The surface this binder covers, on a PhnB-like domain-containing protein, is a stretch of β-sheet bearing both polar and nonpolar side chains, bordered by a short helix and by loops, one of them rich in methionine.

The target's sequence: MTKLNTYLNFAGNTEEAFNFYKSVFGGEFSSVVRFKDMPMEGVNIPKEDENKILHISLPVGKDNVLMASDSLESLGQKLTQGNNVYISVHPESKEEADRIFNALSAGGTIEMPIADQPWGDYYGSFKDKFGVQWMVDYTYPKAK

The starting binder, a 64-residue miniprotein that faces the target with a helix and two strands: MRFQLIQLVRRPGGRWEKFRVVVVTDDSEMDAQGVADLAHELLSIVHPKLDVRVEVRPDDSAHQ

Modelled complex:
């Protein structure tokens, strides 16, 4: 079965961002590789970048993994954040939706406060304090 | 788990030659592939006249 995971890029603060996501979603990182841990022939990593994240992953729930790396401007990598991509989180309860929305949006910019929406879901959206865009979407159980 | 990340290079049309092998500890091949992909990007930036490949293989030498 085809599987989809999310891969993010940050401009040097991936570790801070992923510690934050771990505090919200729980769990443990399944990989933490810094630039100093991966020697690359002819690639000279500046001292200031040695401890930045080459690759990190955080399993979220049963089948999903958040992953990221730092883009190193010092080595000619460029990063532009857009406003056109969201990560959608689907909690199993309204209480969990509230917890995740409040924790993950802290220090960021709320776009739609979480609330009951015209299509029937409990939904909100925001940009977090690292510039990542999220939706929290809880679907009420059917009344059958 | 441990994976070999094998850095390979060639001049266009030439034979692949091994630059370096690095062993990383990751929970999965997917994580090791993520490391390999970024390494490929950086190696390509630094060696613009070469074809670069980074291959991922399980490192069985540690199990003995």
């Amino acid at each position: 079965m085809t599987k989809l995971n999310t891969y993010l890029n940050f401009a040097g603060n991936t570790e801070e961002a992923f510690n934050f996501y771990k505090s919200v979603f729980g769990g443990e990182f399944s990989s933490v590789v810094r630039f100093k841990d991966m020697p690359m022939e002819g690639v000279n990593i500046p001292k200031e970048d040695e401890n930045k994240i080459l690759h990190i992953s955080l399993p979220v729930g049963k089948d999903n993994v958040l992953m990221a790396s730092d883009s190193l401007e010092s080595l000619g990598q460029k990063l532009t954040q857009g406003n056109n991509v969201y990560i959608s989180v689907h909690p199993e309860s309204k209480e969990e939706a509230d917890r995740i929305f409040n924790a993950l949006s802290a220090g960021g910019t709320i776009e739609m406060p979480i609330a009951d929406q015209p299509w029937g879901d409990y939904y909100g959206s925001f940009k977090d304090k690292f510039g990542v865009q999220w939706m929290v979407d809880y679907t009420y159980p059917k009344a059958k | 788990m441990r994976f070999q990340l094998i850095q390979l290079v060639r001049r266009p049309g030439g034979r692949w030659e091994k630059f370096r092998v690095v062993v990383v500890t990751d929970d999965s091949e997917m994580d090791a592939q993520g490391v390999a992909d970024l390494a490929h990007e950086l190696l390509s930036i630094v060696h613009p006249k070469l074809d670069v490949r980074v291959e991922v293989r399980p490192d069985d030498s540690a199990h003995q």

All structures and effects described here are computed predictions, and real binding may differ. Each mutant is made from the best binder so far, called the template, and is compared with it.

In the starting binder, F19 rests against the target's E41, while D31, on the helix, hydrogen-bonds to target S30, H55 and S57. True or false: F19Y+D31Q weakens binding? True, predicted binding is weaker, and no reliable bound arrangement emerges. Glutamine is longer than aspartate and uncharged, so it may fit that polar cluster poorly, although the two mutations cannot be judged separately.

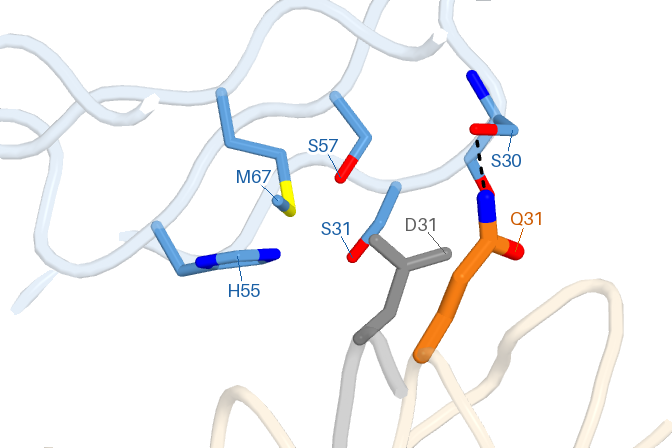
D31Q, with the old side chain in gray, the new one in orange, and target S30, S31, H55 and S57 in blue. The close-ups each come from a single predicted structure, whose polar contacts are dashed; the text follows the consensus of the predictions, so the two can differ.

On the binder's first strand, Q7 hydrogen-bonds to the backbone of target P39 and E41. With Q7A+D31V, which also replaces the aspartate facing the polar cluster, is binding tightened or loosened? Greatly loosened, by the prediction, and the binder's placement is uncertain. Neither new side chain can form hydrogen bonds, so the loss could arise at either site.

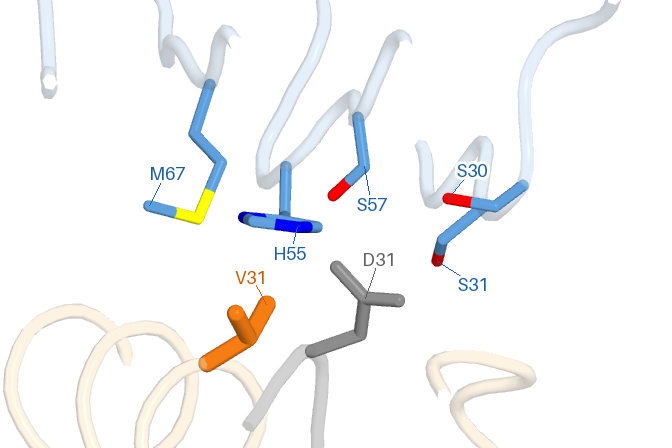
D31V beside target S30, S31, H55 and S57.

The binder's L42 reaches from the helix in among target F35, M40, L75 and Q77. Does the L42R mutant bind more tightly than the template? No, it is predicted to bind far less tightly, with no trustworthy complex. This mutation stands alone, and the likely problem is the cost of burying a charge in a largely oily pocket.

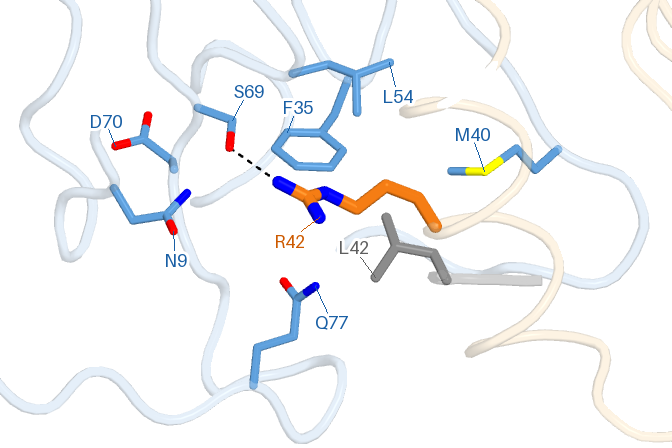
L42R among target residues including F35, M40, L54 and Q77.

Just past the helix, binder H47 hydrogen-bonds to the backbone of target E41, the residue that binder F19 also touches. Would F19K+H47Y make the binder better? Probably not; predicted binding looks unchanged, and the template stays. The tyrosine keeps the backbone bond and the lysine still lies against the glutamate, so each seems to take over its predecessor's job.

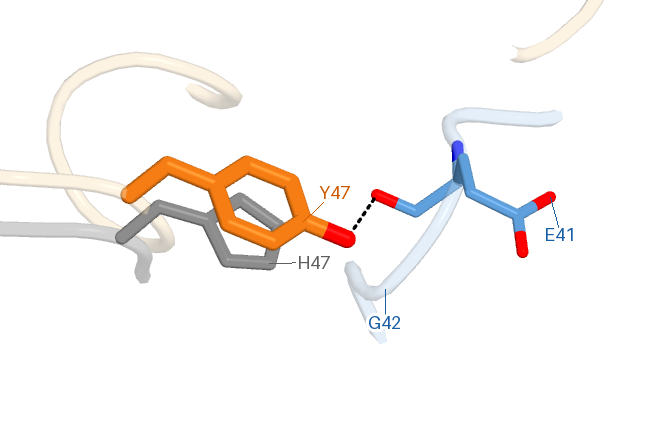
H47Y next to target E41 and G42.

Binder D27, in the loop before the helix, shares a backbone hydrogen bond with target S30, and binder L43 leans on target M40 and E41. True or false: D27E+L43S makes a weaker binder? True, far weaker in the prediction, which cannot place it with confidence. Small, polar serine plausibly leaves the methionine uncovered, though the longer glutamate may contribute.

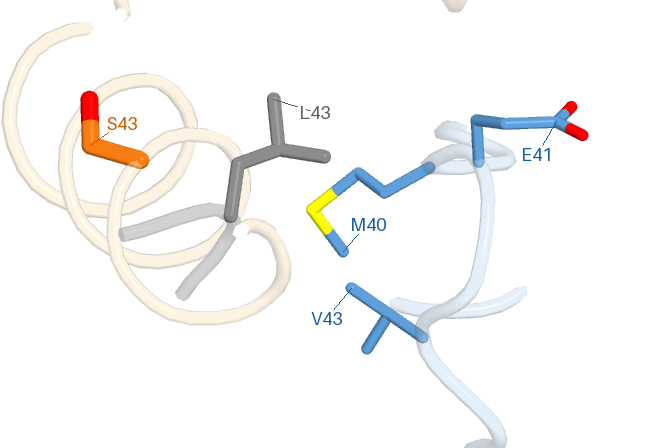
L43S laid onto the earlier design's pose, with target M40, E41 and V43.

Binder V46 touches target G42 and V43, one helical turn beyond the binder's pocket-filling L42. With L42E+V46Y, is binding tightened or loosened? Much loosened, as modelled, and there is no dependable complex to inspect. Together with the arginine result, this suggests that the pocket rejects either charge, but the bulky tyrosine could share the blame.

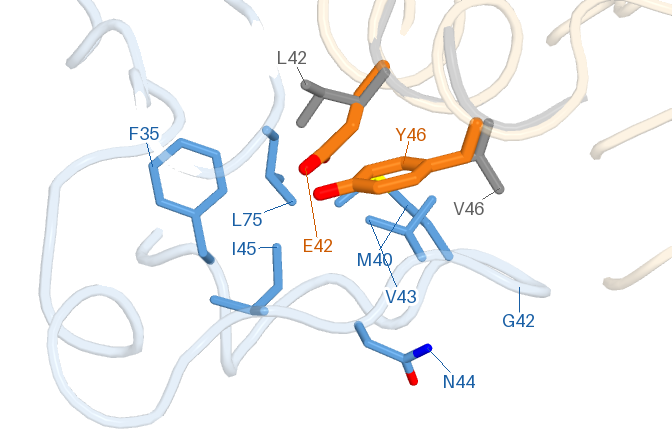
L42E+V46Y laid onto the earlier design's pose, with target F35, M40, G42, V43 and L75.

In the middle of the helix, binder L38 contacts target F35 and L54. Does the L38V mutant bind more tightly than the template? Yes, far more tightly by prediction, and it becomes the template. Valine keeps only the contact with target L54, and the binder also loses its backbone bond to target S30 and its contact with target G42. These losses do not explain the gain; perhaps a shorter, β-branched side chain lets the helix seat more comfortably.

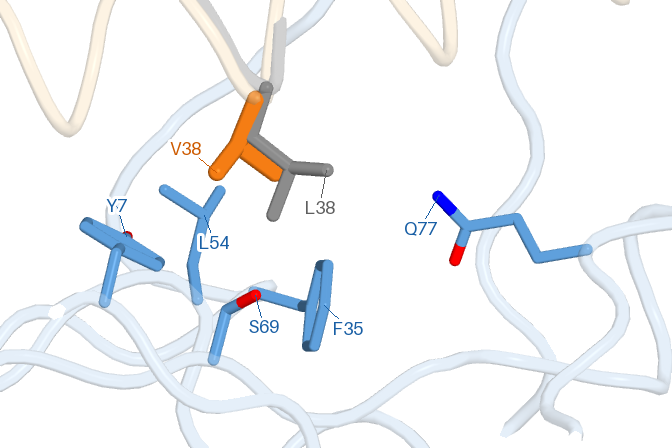
L38V with target Y7, F35, L54, S69 and Q77.

On the second strand, binder V22 lies against target M38 and P39, part of the loop whose backbone binder Q7 holds. Would Q7Y+V22M make the binder better? Probably not; predicted binding looks worse. Methionine keeps the valine's partners, while tyrosine trades the hydrogen bonds for contact with target M40. Binder R20 loses touch with target P39, suggesting that the larger side chains together disturb the fit along this loop.

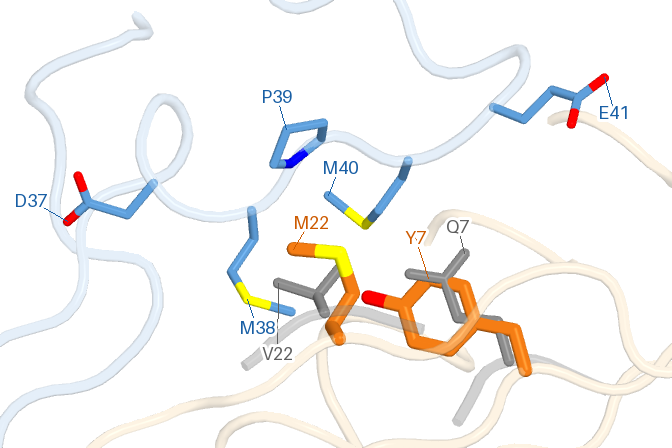
Q7Y+V22M alongside target residues D37 through E41.

True or false: V22R+L43A, replacing the valine on target M38 and P39 and the leucine on target M40 and E41, weakens binding? True, computed binding is far weaker. The arginine only grazes target D37, the alanine hardly reaches target V43, and binder R20 loses its salt bridge to target E41. Stripping nonpolar cover from the loop's methionines is a likely cause.

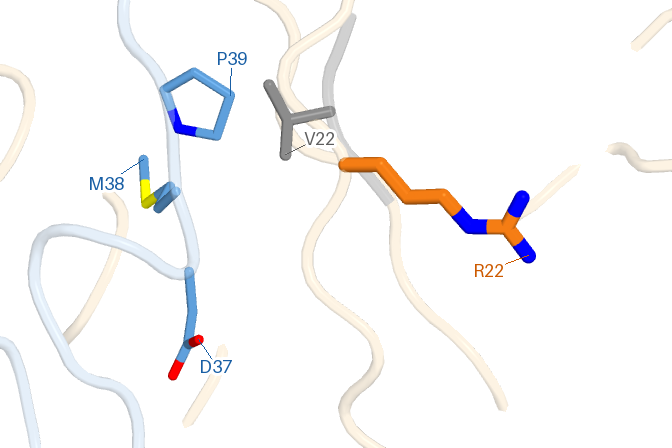
V22R near target D37, M38 and P39.

Binder D26 hydrogen-bonds to target S31, and binder L42 still occupies the oily pocket. With D26N+L42A, is binding tightened or loosened? Loosened, by the look of the prediction. Asparagine preserves the hydrogen bond, but alanine reaches only target M40, and the binder's own E41 loses its bond to target Q77. An underfilled pocket seems the likelier explanation.

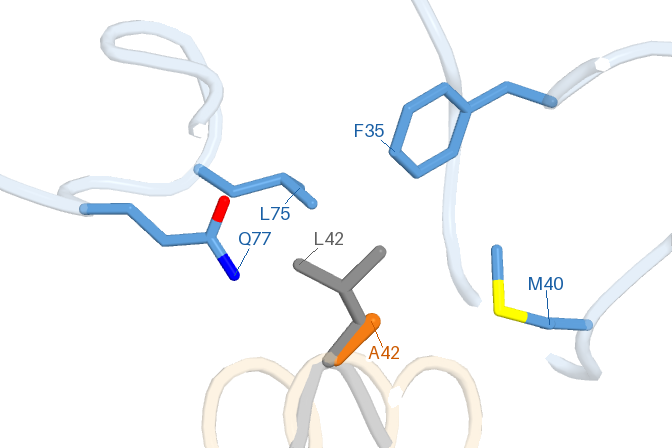
L42A with target F35, M40, L75 and Q77.

Binder R20 touches target P39 and forms a salt bridge with target E41, whose backbone bonds to binder H47. Does the R20Q+H47F mutant bind more tightly than the template? No, it is expected to bind far less tightly. Glutamine finds target M40 and the backbone of target E41, but phenylalanine merely brushes target G42, and binder Q7 loses its bonds to the loop. Removing both a charge and a hydrogen-bonding ring may unravel this polar network.

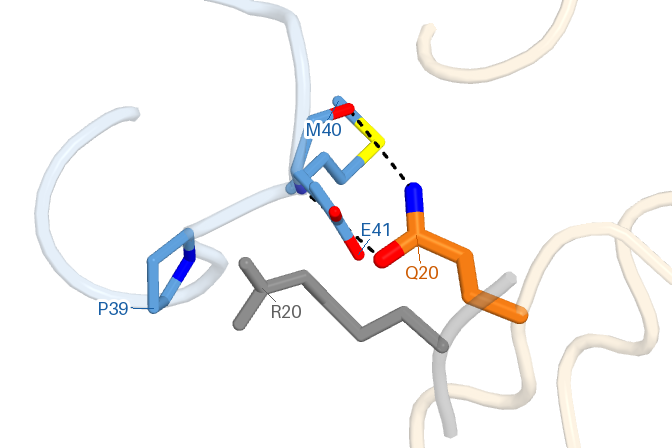
R20Q beside target P39, M40 and E41.

Consider again binder D26, bonded to target S31, and binder L42, among target F35, M40, L75 and Q77. Would D26V+L42I make the binder better? Probably, yes: predicted binding improves, and both mutations join the template. Valine rests against target S31, while isoleucine keeps all the leucine's partners and adds target V43. Binder D27 and D31 also gain hydrogen bonds to target S31. The benefit could come from a snugger pocket, a better fit around that serine, or both.

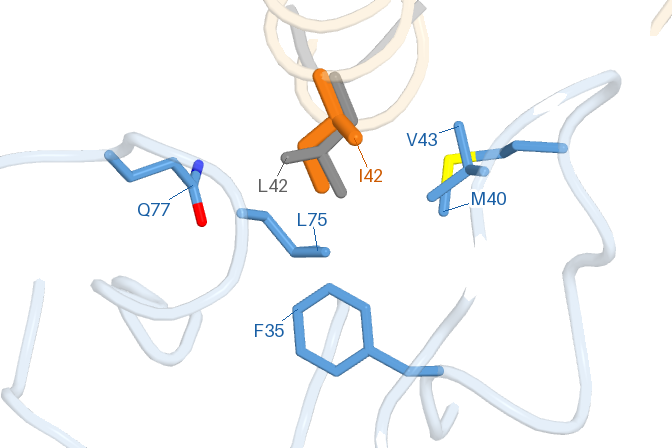
L42I with target F35, M40, V43, L75 and Q77.

Binder L5 touches target M38, and binder D27 now sits against target S30 while its backbone bonds to target S31. True or false: L5I+D27A makes a weaker binder? False, it is predicted to be stronger, and this mutant becomes the template. Both new residues keep the same partners, so the contacts offer no explanation. They do illustrate that a bond made by the backbone can survive trimming the side chain.

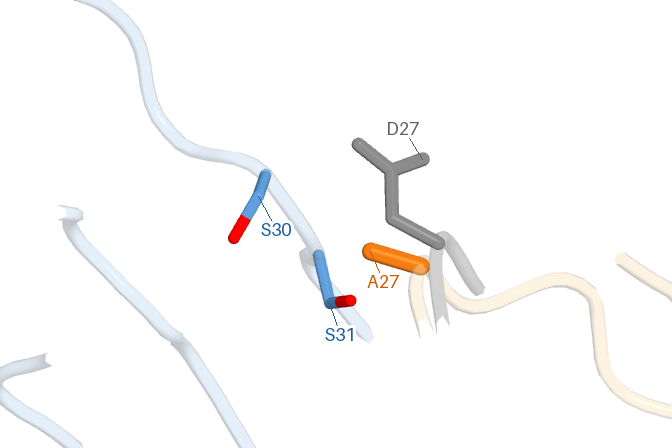
D27A next to target S30 and S31.

On the helix, binder G34 scarcely reaches target Y7 and H55, and binder V38 touches target L54. With G34W+V38I, is binding tightened or loosened? Seemingly neither, as modelled, so the template is kept. Tryptophan spreads over target Y7, H55 and M67, and isoleucine holds target L54. However, binder M30 lets go of target V65 and binder I42 of target F35, so gains and losses may cancel.

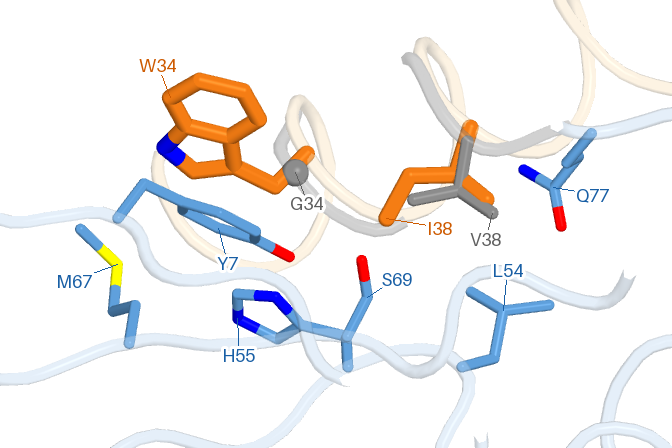
G34W+V38I with target Y7, L54, H55 and M67.

Binder V24 only skims target D37 and M38, while binder L43 rests on target M40. Does the V24Y+L43Y mutant bind more tightly than the template? No, far less tightly in the prediction. Yet both tyrosines add packing and hydrogen bonds, the first to the backbone of target D37 and M38, the second to that of target E41. Meanwhile binder V35 loses target M38, and binder H47 switches its bond from target E41 to G42. The contacts do not readily explain so large a drop, though the rings may push the loop out of a better arrangement.

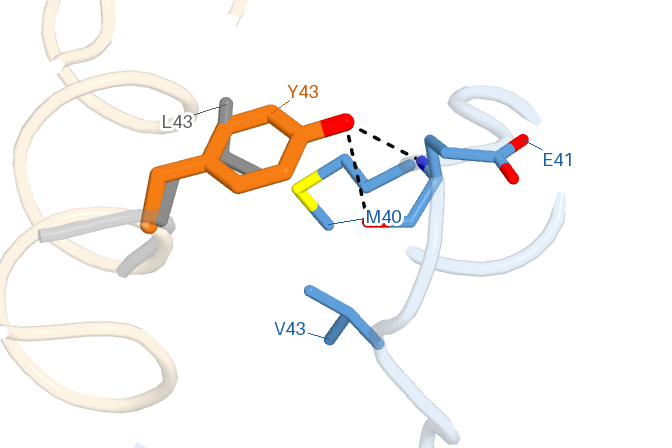
L43Y beside target M40, E41 and V43.

Binder Q7 still hydrogen-bonds to the backbone of target P39 and E41. Would Q7M make the binder better? Probably not; computed binding is about the same, and glutamine stays. Methionine gives up those bonds and lies against target M38. Nonpolar contact apparently can stand in for them, which hints that the earlier Q7A+D31V result involves more than losing the glutamine's hydrogen bonds.

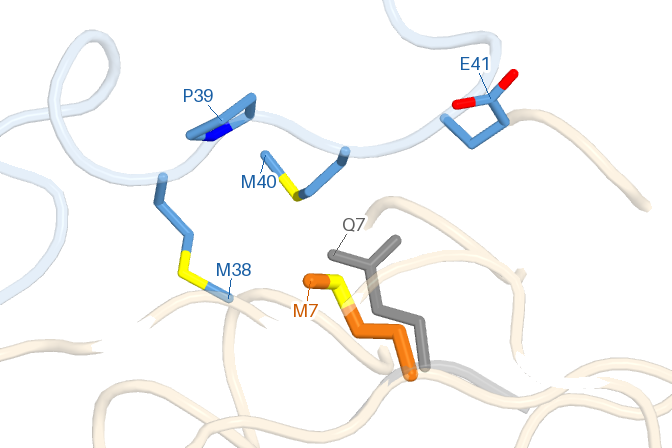
Q7M alongside target M38, P39, M40 and E41.

Binder A27 touches target S30 and bonds through its backbone to target S31, and binder V46 contacts target V43. True or false: A27G+V46L weakens binding? False; predicted binding barely shifts, and neither mutation is carried forward. Glycine swaps packing against target S30 for a backbone hydrogen bond, and leucine reaches target L75 as well as V43. Both sites may be tolerant, or glycine's flexibility may offset the added contact.

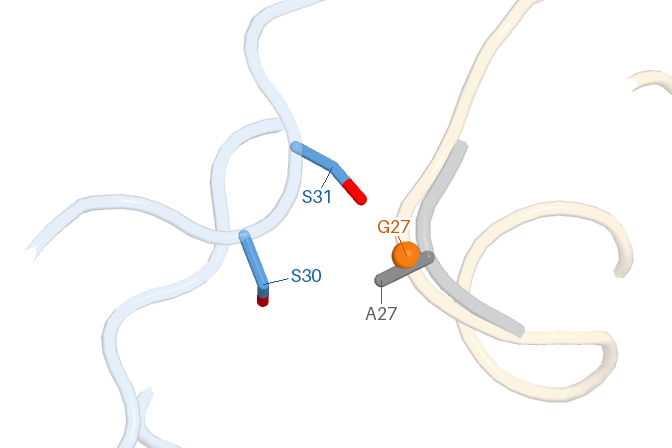
A27G with target S30 and S31.

Binder V9, on the first strand, has no lasting contact with the target, while binder F19 lies against target E41. With V9M+F19K, is binding tightened or loosened? Tightened, according to the prediction, and both mutations are kept. Methionine and lysine each touch target E41. Since F19K brings no gain when paired with H47Y, the methionine's longer reach is a tempting explanation, but a positive charge near the glutamate may help here too.

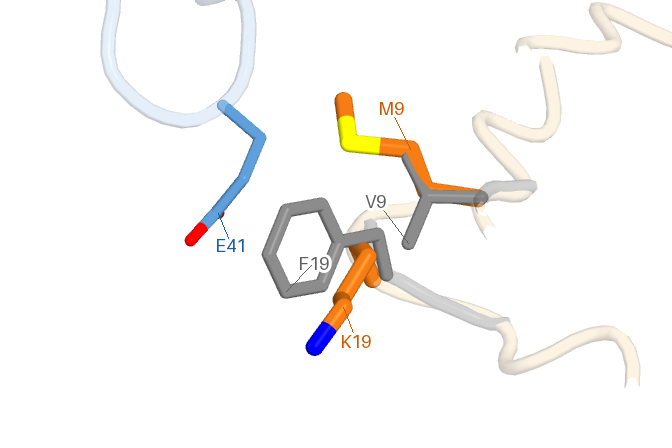
V9M+F19K around target E41.

The best design overall carries L5I+V9M+F19K+D26V+D27A+L38V+L42I. It is predicted to bind far better than the start, with a confidently modelled interface.

Its sequence: MRFQIIQLMRRPGGRWEKKRVVVVTVASEMDAQGVADVAHEILSIVHPKLDVRVEVRPDDSAHQ

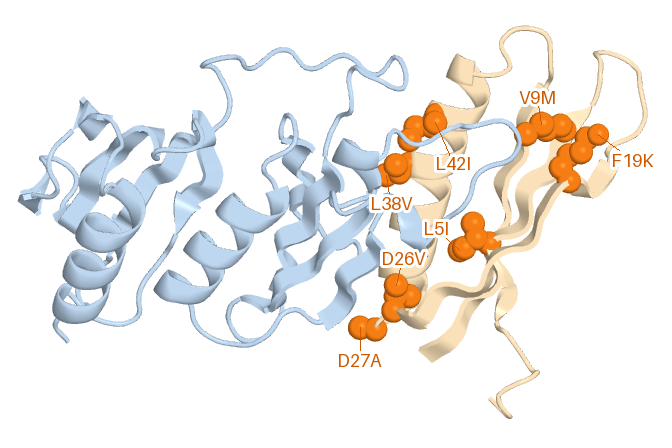
The whole final complex, with the target in pale blue, the binder in pale orange, and side chains that differ from the start as orange spheres.

What, then, does this target want from a binder? Along the binder's helix, the predictions favor moderately sized, branched nonpolar side chains. Valine at position 38, against target L54, is the only improvement traced to a single mutation. Position 42 suits isoleucine or leucine in the pocket lined by target F35, M40 and L75, while binder V35 and L43 cover the loop methionines. At position 31, the favored designs keep an aspartate bonded to target H55 and S57, and just before the helix they carry small, uncharged residues at 26 and 27.

Along the target's loop from M38 to E41, the predictions favor nonpolar binder residues at 5, 9 and 22, an arginine at 20 for the salt bridge, and a side chain at 47 that can hydrogen-bond to the backbone. Position 7 accepts glutamine or methionine, and 19 accepts lysine.

The predictions argue most clearly against a charge at binder position 42. On the evidence of paired mutations, they also disfavor shrinking that residue, replacing binder D31, putting long side chains at 22, or making 43 tiny, polar or aromatic. Large rings that add contacts bring no predicted gain here, and the surface appears to prefer side chains sized to the space it offers.